Substitutions in an antibody Fv against a PemK/MazF family toxin

The surface covered by this antibody Fv belongs to a type II toxin-antitoxin system PemK/MazF family toxin from Methanosarcinaceae. It consists of a long loop, neighbouring strands and two other loop segments, and it mixes nonpolar patches with positively charged side chains.

Target sequence: MPPRYKKGDVVVLPFPYTDMTASKTRPVLVVAHPRGTNVIVSQITSQQARKDEYAVSLTKEDFAEGSLPRASFVKANMIMTLAEDMILTKTGVVDKDKMKDIENKLVRIFTQ

Starting design: VH: QITLKESGPTLVKPTQTLTLTCTFSGFPHDDVTAIDSWIRQPPGKALEWLASIDYRDTKSYNPSLKSRLTVTKDTSKNQVVLTMTNMDPVDTATYYCARIGLMEPDYWGQGTLVTVSS VL: DIQMTQSPSSLSTSVGDRVTITCRASQDIDYDLAWYQQKPGKAPKLLIYDANILQSGVASRFSGSGSGTDFTFTISSLQPEDVATYFCQQDYTAPWTFGQGTKLEIK

Co-folded model of the target and the binder:
Amino acid sequence: MPPRYKKGDVVVLPFPYTDMTASKTRPVLVVAHPRGTNVIVSQITSQQARKDEYAVSLTKEDFAEGSLPRASFVKANMIMTLAEDMILTKTGVVDKDKMKDIENKLVRIFTQ
Amino acid sequence: QITLKESGPTLVKPTQTLTLTCTFSGFPHDDVTAIDSWIRQPPGKALEWLASIDYRDTKSYNPSLKSRLTVTKDTSKNQVVLTMTNMDPVDTATYYCARIGLMEPDYWGQGTLVTVSS
Amino acid sequence: DIQMTQSPSSLSTSVGDRVTITCRASQDIDYDLAWYQQKPGKAPKLLIYDANILQSGVASRFSGSGSGTDFTFTISSLQPEDVATYFCQQDYTAPWTFGQGTKLEIK
């Protein structure tokens, strides 16, 4: 069975990431989908990431499908595991070239 | 063009139930990512958050008022409805609705003054 | 609940002066802070959201900075039309909480 969400998907979650007191929604990038009902994600922010060597720009041109309302950054080092059923919707898919850049950052994080 | 409009009675008697409706227009595609809220401001006082509702119909309430509040969504009409029971003169305030979408600024209605008096 | 402590409570200064207002959150709220202007009898007007993003149509003399627990709102050069009450608001978690406001006057 194909997973509901896969690497490269930009998805939307309620925030805070607990299920009880959501005040807003936030985007995250799916960076892996191990077997089961969980996804591994990196945070996405619109905040300028001065001195953040792990930030990767994500603009409208970097999407194969869909978009985000604002130019953003993937914070490759801000990684978490989430249950799939916390995801409200998918809003886009990052293109192959940008996803490769993000993957290279992740490899460096885990092998340094 | 994005707008929010509060509607409902402007005068309510003590002990009555207040029902306010917020009507949204110009939001083309963010119902699944948005959180809608009700906020009030008594004359001359600070703003007070009342309730929120999200896409999954998950509801949050101000704990001090929780027993008196109900928030619901009517997606067929693009409306969010607040019900507040057992109104008292201290509940006289301007009532606002607001929406926060994904990575967007807060949008507020103009507000509606509700006066609670005999 | 997240308590928002705003200072000063009032401020009287001259046209052209730089105005600084601070807001402190009782816990880390990331960048989830907004600044509003409210004139008597009017709805609050959003000036700054996500701590530092200027709302469309808002004059560039307004700015915000900070993250975590300490936030600053600045008017670079006060104008007569800026007389109002200014307050911060966190939208990190429910219940949304608001600063008590800073009444800004010209003297």

All structures and changes in binding described here were computed, and none was measured. Binder residues are marked VH or VL and numbered sequentially along each chain; unmarked residues belong to the target. Each variant was made from the best design so far and compared with it.

1. The first variant combined VH I35F with VL W96L. VH I35, in CDR-H1, lay against A22, S23 and K24 of the long loop, while VL W96, in CDR-L3, only grazed S23. The pair was predicted to bind far more weakly, and the starting design was kept. No reliable complex emerged, so the effects of enlarging one side chain and shrinking the other could not be separated.

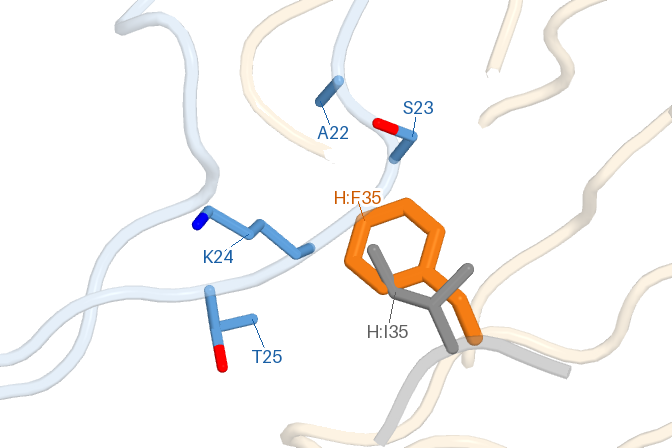
VH I35F beside target A22, S23, K24 and T25, with the old side chain in gray, the new one in orange and target residues in blue. Only one of the repeated predictions is pictured each time, with dashes for its possible hydrogen bonds; the text counts only contacts that most of the models share.

2. VH I35L exchanged the same isoleucine, against A22, S23 and K24, for its isomer. This gave a predicted gain and became the best design so far. Leucine kept those partners, and contacts appeared between VH T33 and T25, VH D54 and A22, and VH R56 and P14, although VL T93 lost a backbone hydrogen bond to S23. Moving the side chain's branch point outward may have let neighbouring residues settle closer to the target.

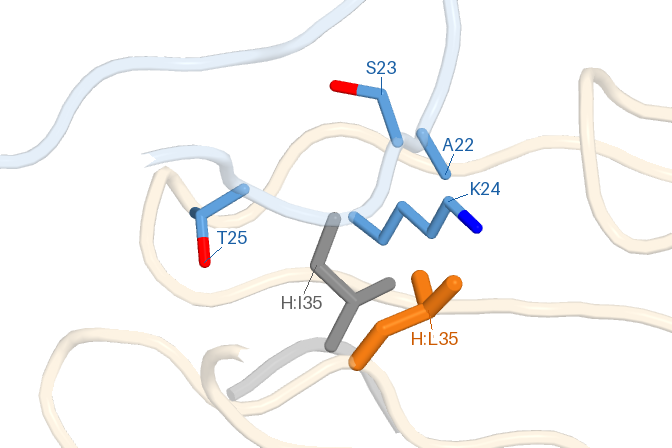
VH I35L beside target A22, S23, K24 and T25.

3. VH L35H put histidine where leucine met A22, S23 and K24. A large predicted loss followed, and leucine stayed. The Fv could not be placed with confidence; a rigid, polar ring probably suited this spot less well than an aliphatic chain.

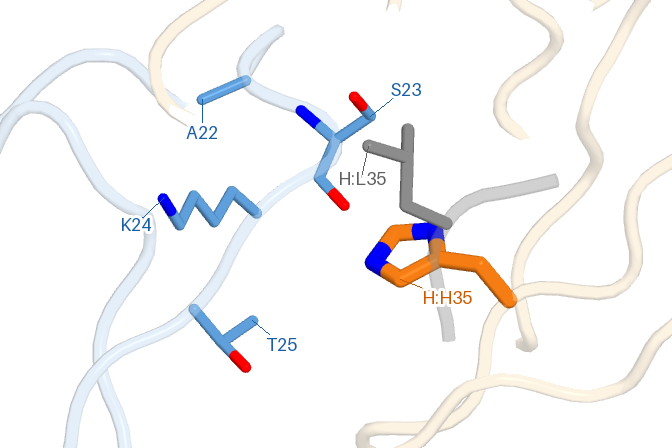
VH L35H with target residues A22 to T25.

4. VH H29L changed a CDR-H1 residue that had no lasting contact with the target. Predicted binding was essentially unchanged, and the substitution was not kept. Leucine did not engage the target either, which likely left its hydrophobic surface unused.

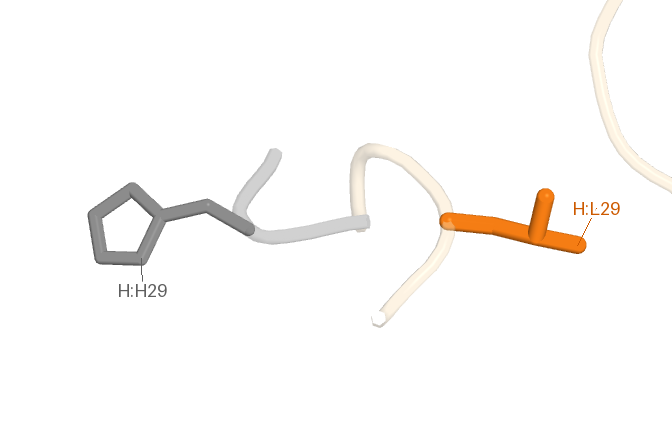
VH H29L, with the old binder superimposed on the new pose and no target residue near enough to draw.

5. VH M103T replaced a CDR-H3 methionine nestled among P27, S46, L68 and P69. It was predicted to impair binding severely and was dropped. No dependable pose was found. Short, branched threonine presumably could not span a largely nonpolar patch that the long, flexible methionine had covered.

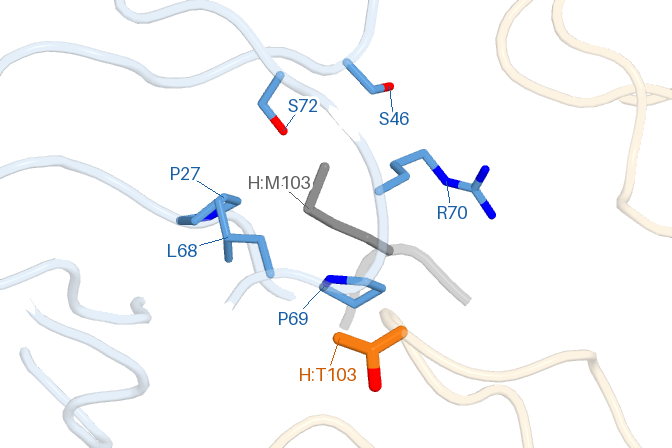
VH M103T, superimposed on the earlier pose, among target P27, S46, L68, P69 and R70.

6. VH S60T was paired with VL Y31Q. The CDR-H2 serine had hydrogen-bonded to the backbone of A22, and the CDR-L1 tyrosine had rested on Q47. This variant was predicted to bind much more weakly and was discarded. It yielded no trustworthy structure; threonine's extra methyl group, the missing aromatic ring or both could have been responsible.

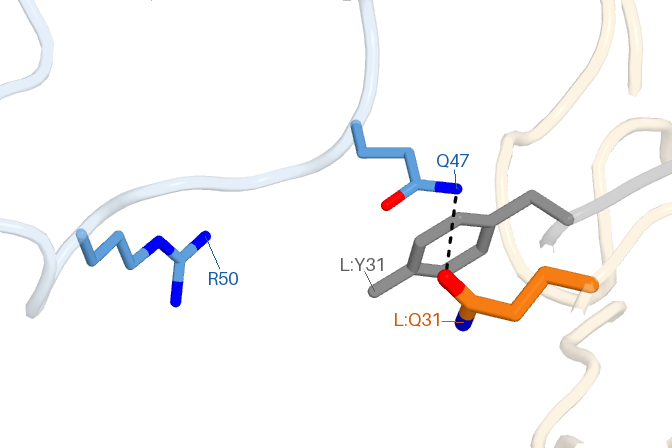
VL Y31Q near target Q47 and R50.

7. VH S60I altered only the serine bonded to the A22 backbone. The predicted loss was large, so serine remained. Although the binding mode was uncertain, isoleucine has no hydroxyl to make that bond, and its bulk may have crowded the loop.

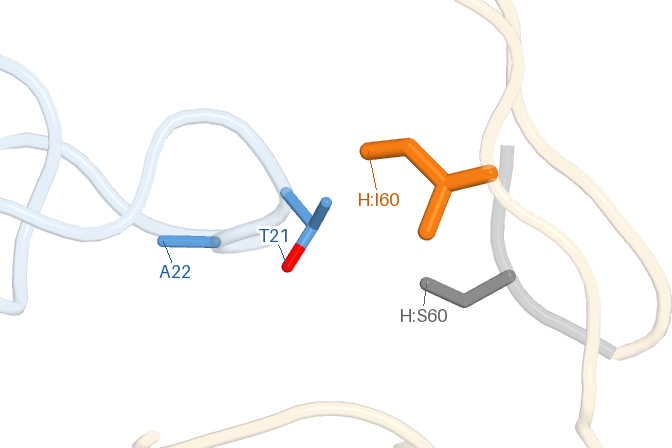
VH S60I next to target T21 and A22.

8. VH S60Y swapped the same partner of A22 for a residue with its hydroxyl on a ring. Binding was again predicted to be far weaker, and the variant was set aside without a convincing pose. A hydroxyl alone seemed insufficient, perhaps because tyrosine holds it much farther from the main chain.

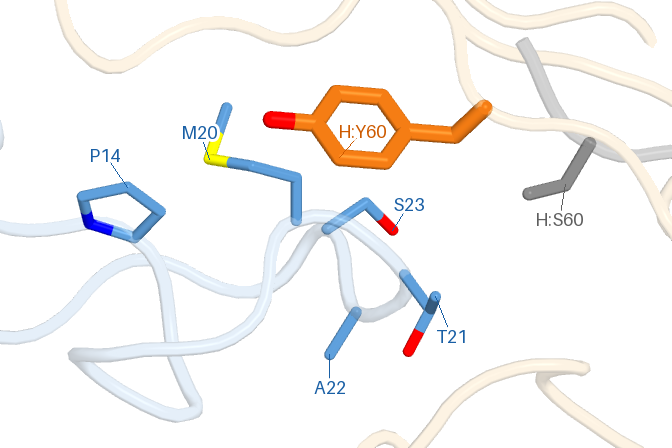
VH S60Y with target P14 and M20 to S23.

9. VH S60I returned alongside VL A94L, replacing the serine bonded to A22 and a CDR-L3 alanine that brushed T21 and A22. Together they brought a large predicted loss and were not retained. The complex was poorly defined, with no sign that a larger neighbour of the loop could compensate for losing the serine.

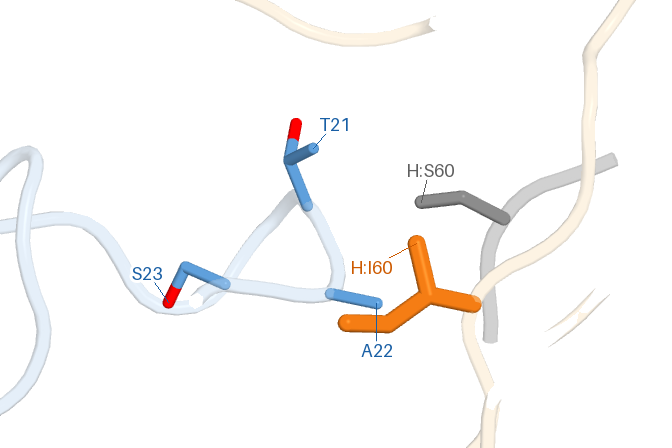
VH S60I, superimposed on the earlier pose, near target T21, A22 and S23.

10. VH L102W came with VL D50L. The CDR-H3 leucine had covered strand residues V12, T25 and R26, and the CDR-L2 aspartate had made a backbone hydrogen bond to Q47. The combination was predicted to impair binding greatly and was dropped. No reliable pose showed whether oversized tryptophan or the removal of an acid facing a basic surface mattered more.

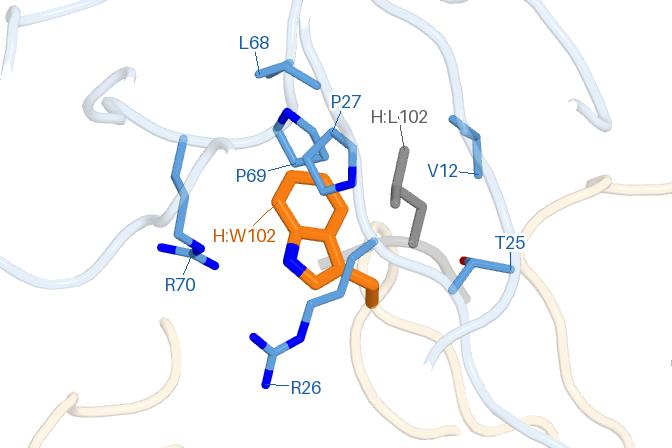
VH L102W, superimposed on the earlier pose, with target V12, T25 to P27 and L68 to R70.

11. VH L35K and VH T58Y replaced the leucine against A22, S23 and K24 and a CDR-H2 threonine against T21 and A22. The variant was predicted to bind more weakly and was not kept. In a shifted pose, lysine hydrogen-bonded to the S23 backbone and tyrosine lay on M20. Other contacts formed too, but VH D54 left A22, and VH R56 left P14 and T18. The larger side chains may have displaced the Fv from a better fit.

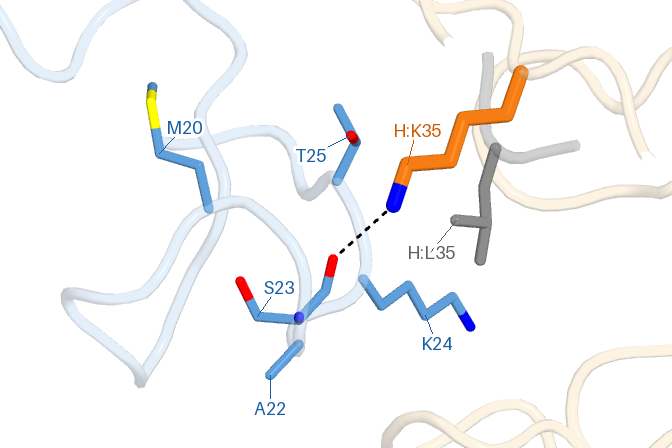
VH L35K with target M20 and A22 to T25.

12. VH L35Q and VH L102F changed two leucines, the first touching A22, S23 and K24 and the second V12, T25 and R26. The result was a large predicted loss, and both leucines stayed. The Fv had no well-defined placement. A polar amide at the loop or a rigid ring at the strands could each have disturbed the packing.

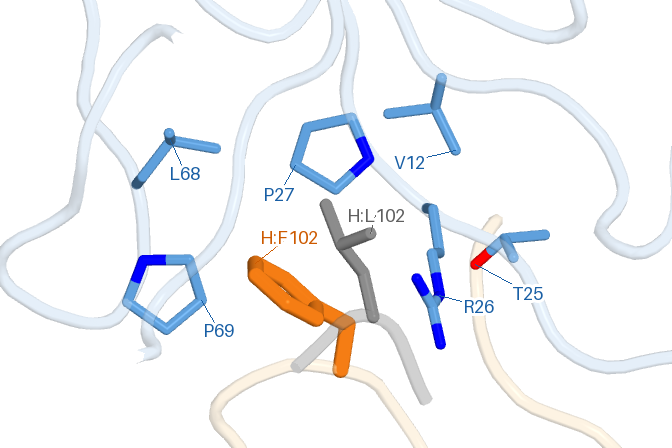
VH L102F, superimposed on the earlier pose, with target V12, T25 to P27, L68 and P69.

13. VH I100S and VH D106F both fell in CDR-H3, where the isoleucine only just reached K24 and the aspartate had no persistent target contact. This variant was predicted to bind more tightly and became the best design so far. Neither new residue added a contact. Instead, VH Y55 gained packing against S23 and a hydrogen bond to the K24 backbone, and the VH E104 backbone bonded to K24, while VL D32 lost its packing and salt bridge with that lysine. The benefit may have come indirectly from reshaped binder loops, and neither substitution could be credited alone.

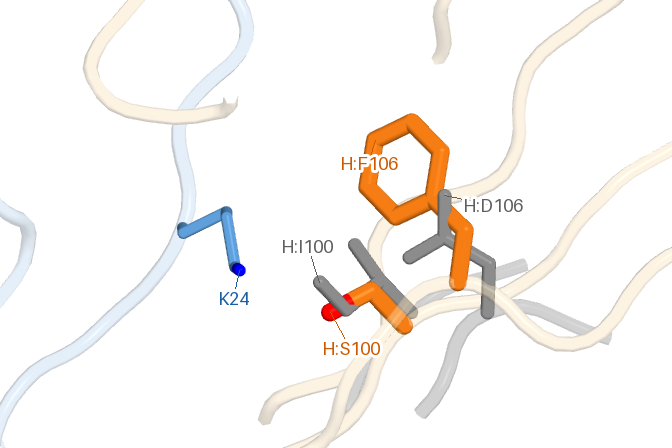
VH I100S and VH D106F with target K24.

14. VH E104D shortened a CDR-H3 glutamate that formed a salt bridge with R70 and a backbone hydrogen bond to K24. Predicted binding stayed about level, and glutamate was retained. Aspartate preserved both interactions, suggesting that side-chain length mattered little here.

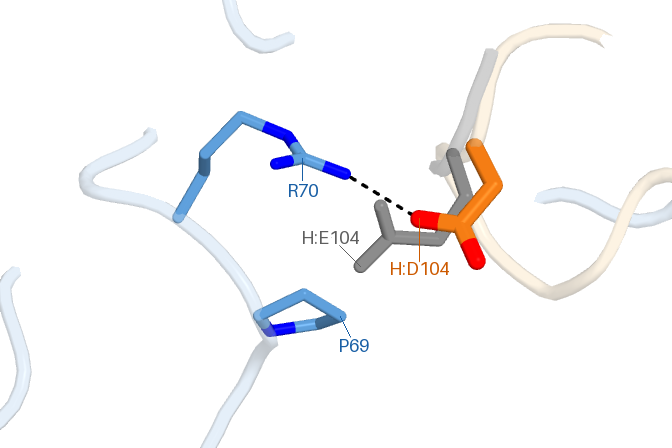
VH E104D near target P69 and R70.

15. VH H29L was tried in the updated design, where histidine still lacked a stable target contact. There was no appreciable predicted change, and histidine stayed. Leucine again found no partner, and a lost packing contact between VH T33 and T25 carried no evident cost.

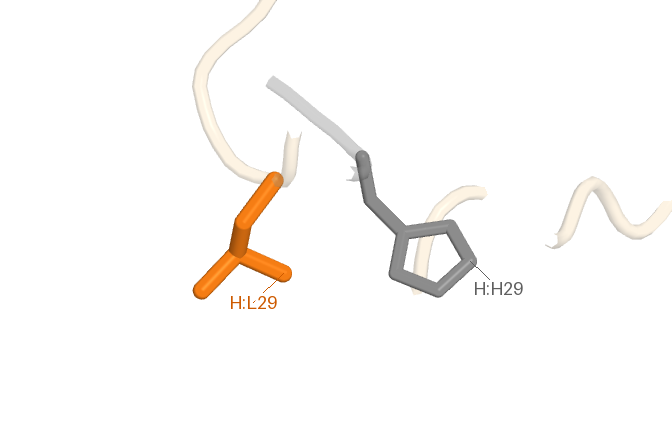
VH H29L, with the old binder overlaid on the new pose and no target residue within drawing range.

16. VH Y55G and VL W96H replaced two large aromatics. The CDR-H2 tyrosine had lain against S23, T25 and L88 and hydrogen-bonded to S23 and K24; the tryptophan by then rested on K24. The pair was predicted to improve binding and was carried forward. Neither new residue held a target contact, but VH V32 reached L88, VH T33 made a backbone hydrogen bond to T25, and VL D91 packed against K24. VH R56 lost its bond to S23, and VH E104 its salt bridge with R70. The contacts did not clearly explain the gain, though less bulk may have let neighbours fit better.

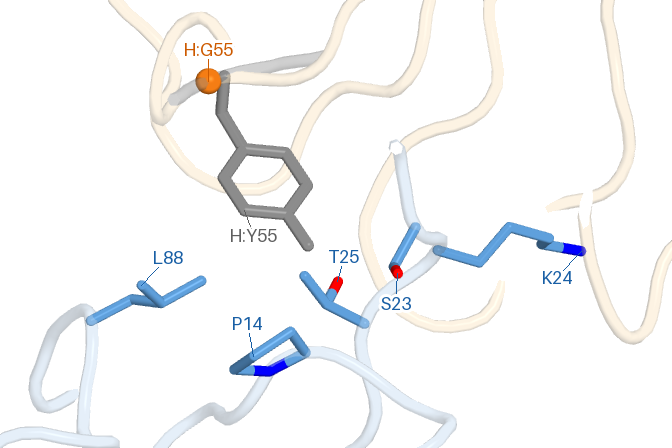
VH Y55G with target P14, S23, K24, T25 and L88.

17. VH T58K and VL Y31A changed the threonine against T21 and A22 and the tyrosine against Q47. The variant was predicted to bind about as well as before and was not adopted. Lysine touched D19 and T21 and hydrogen-bonded to the D19 backbone, alanine still met Q47, and VL D50 gained a hydrogen bond to S46. Either both positions were tolerant or opposing effects cancelled.

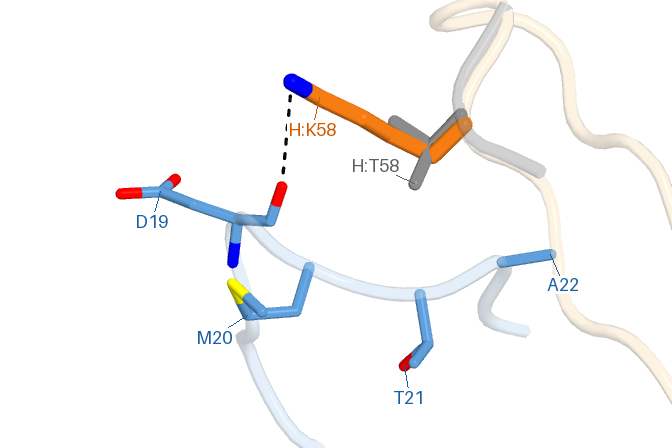
VH T58K beside target D19, M20, T21 and A22.

18. VH L35F placed an aromatic ring where leucine lay against A22, S23 and K24. It produced a predicted loss, so leucine was kept. Phenylalanine touched the same residues, but the backbone hydrogen bond from VH E104 to K24 disappeared, perhaps because the ring disturbed the fit around that lysine.

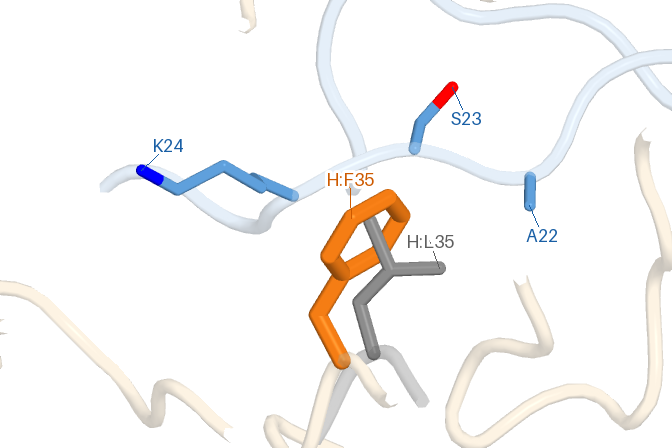
VH L35F beside target A22, S23 and K24.

The best design overall was variant 16, carrying VH I35L, VH Y55G, VH I100S, VH D106F and VL W96H. It was predicted to bind far more tightly than the starting design, with a confidently modelled interface.

Final design: VH: QITLKESGPTLVKPTQTLTLTCTFSGFPHDDVTALDSWIRQPPGKALEWLASIDGRDTKSYNPSLKSRLTVTKDTSKNQVVLTMTNMDPVDTATYYCARSGLMEPFYWGQGTLVTVSS VL: DIQMTQSPSSLSTSVGDRVTITCRASQDIDYDLAWYQQKPGKAPKLLIYDANILQSGVASRFSGSGSGTDFTFTISSLQPEDVATYFCQQDYTAPHTFGQGTKLEIK

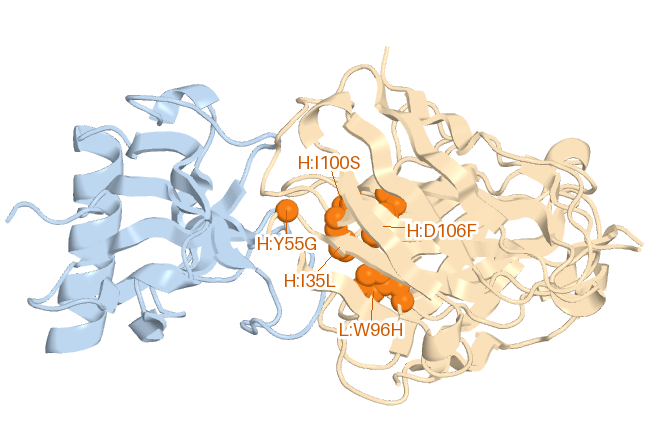
The whole final complex, with the target in pale blue, the binder in pale orange and side chains that differ from the start as orange spheres.

Along the target's long loop, the predictions favored closely fitted side chains: leucine at VH 35 against A22 to K24, and a small serine at VH 60 bonded to the A22 backbone. In CDR-H3, they favored long, flexible VH M103 across P27, L68 and P69, with VH L102 on the strands, although that leucine was only changed in paired substitutions. Acidic VL D30, VL D32, VL D50 and VL D91 complemented K24, R26 and R70 in the final model, but none was tested alone. VH S100 with VH F106, and VH G55 with VL H96, were favored as pairs despite little direct contact. The predictions argued against rings at VH 35, and less certainly against polar chains there, as well as bulky replacements for VH S60 and a short, branched residue at VH 103.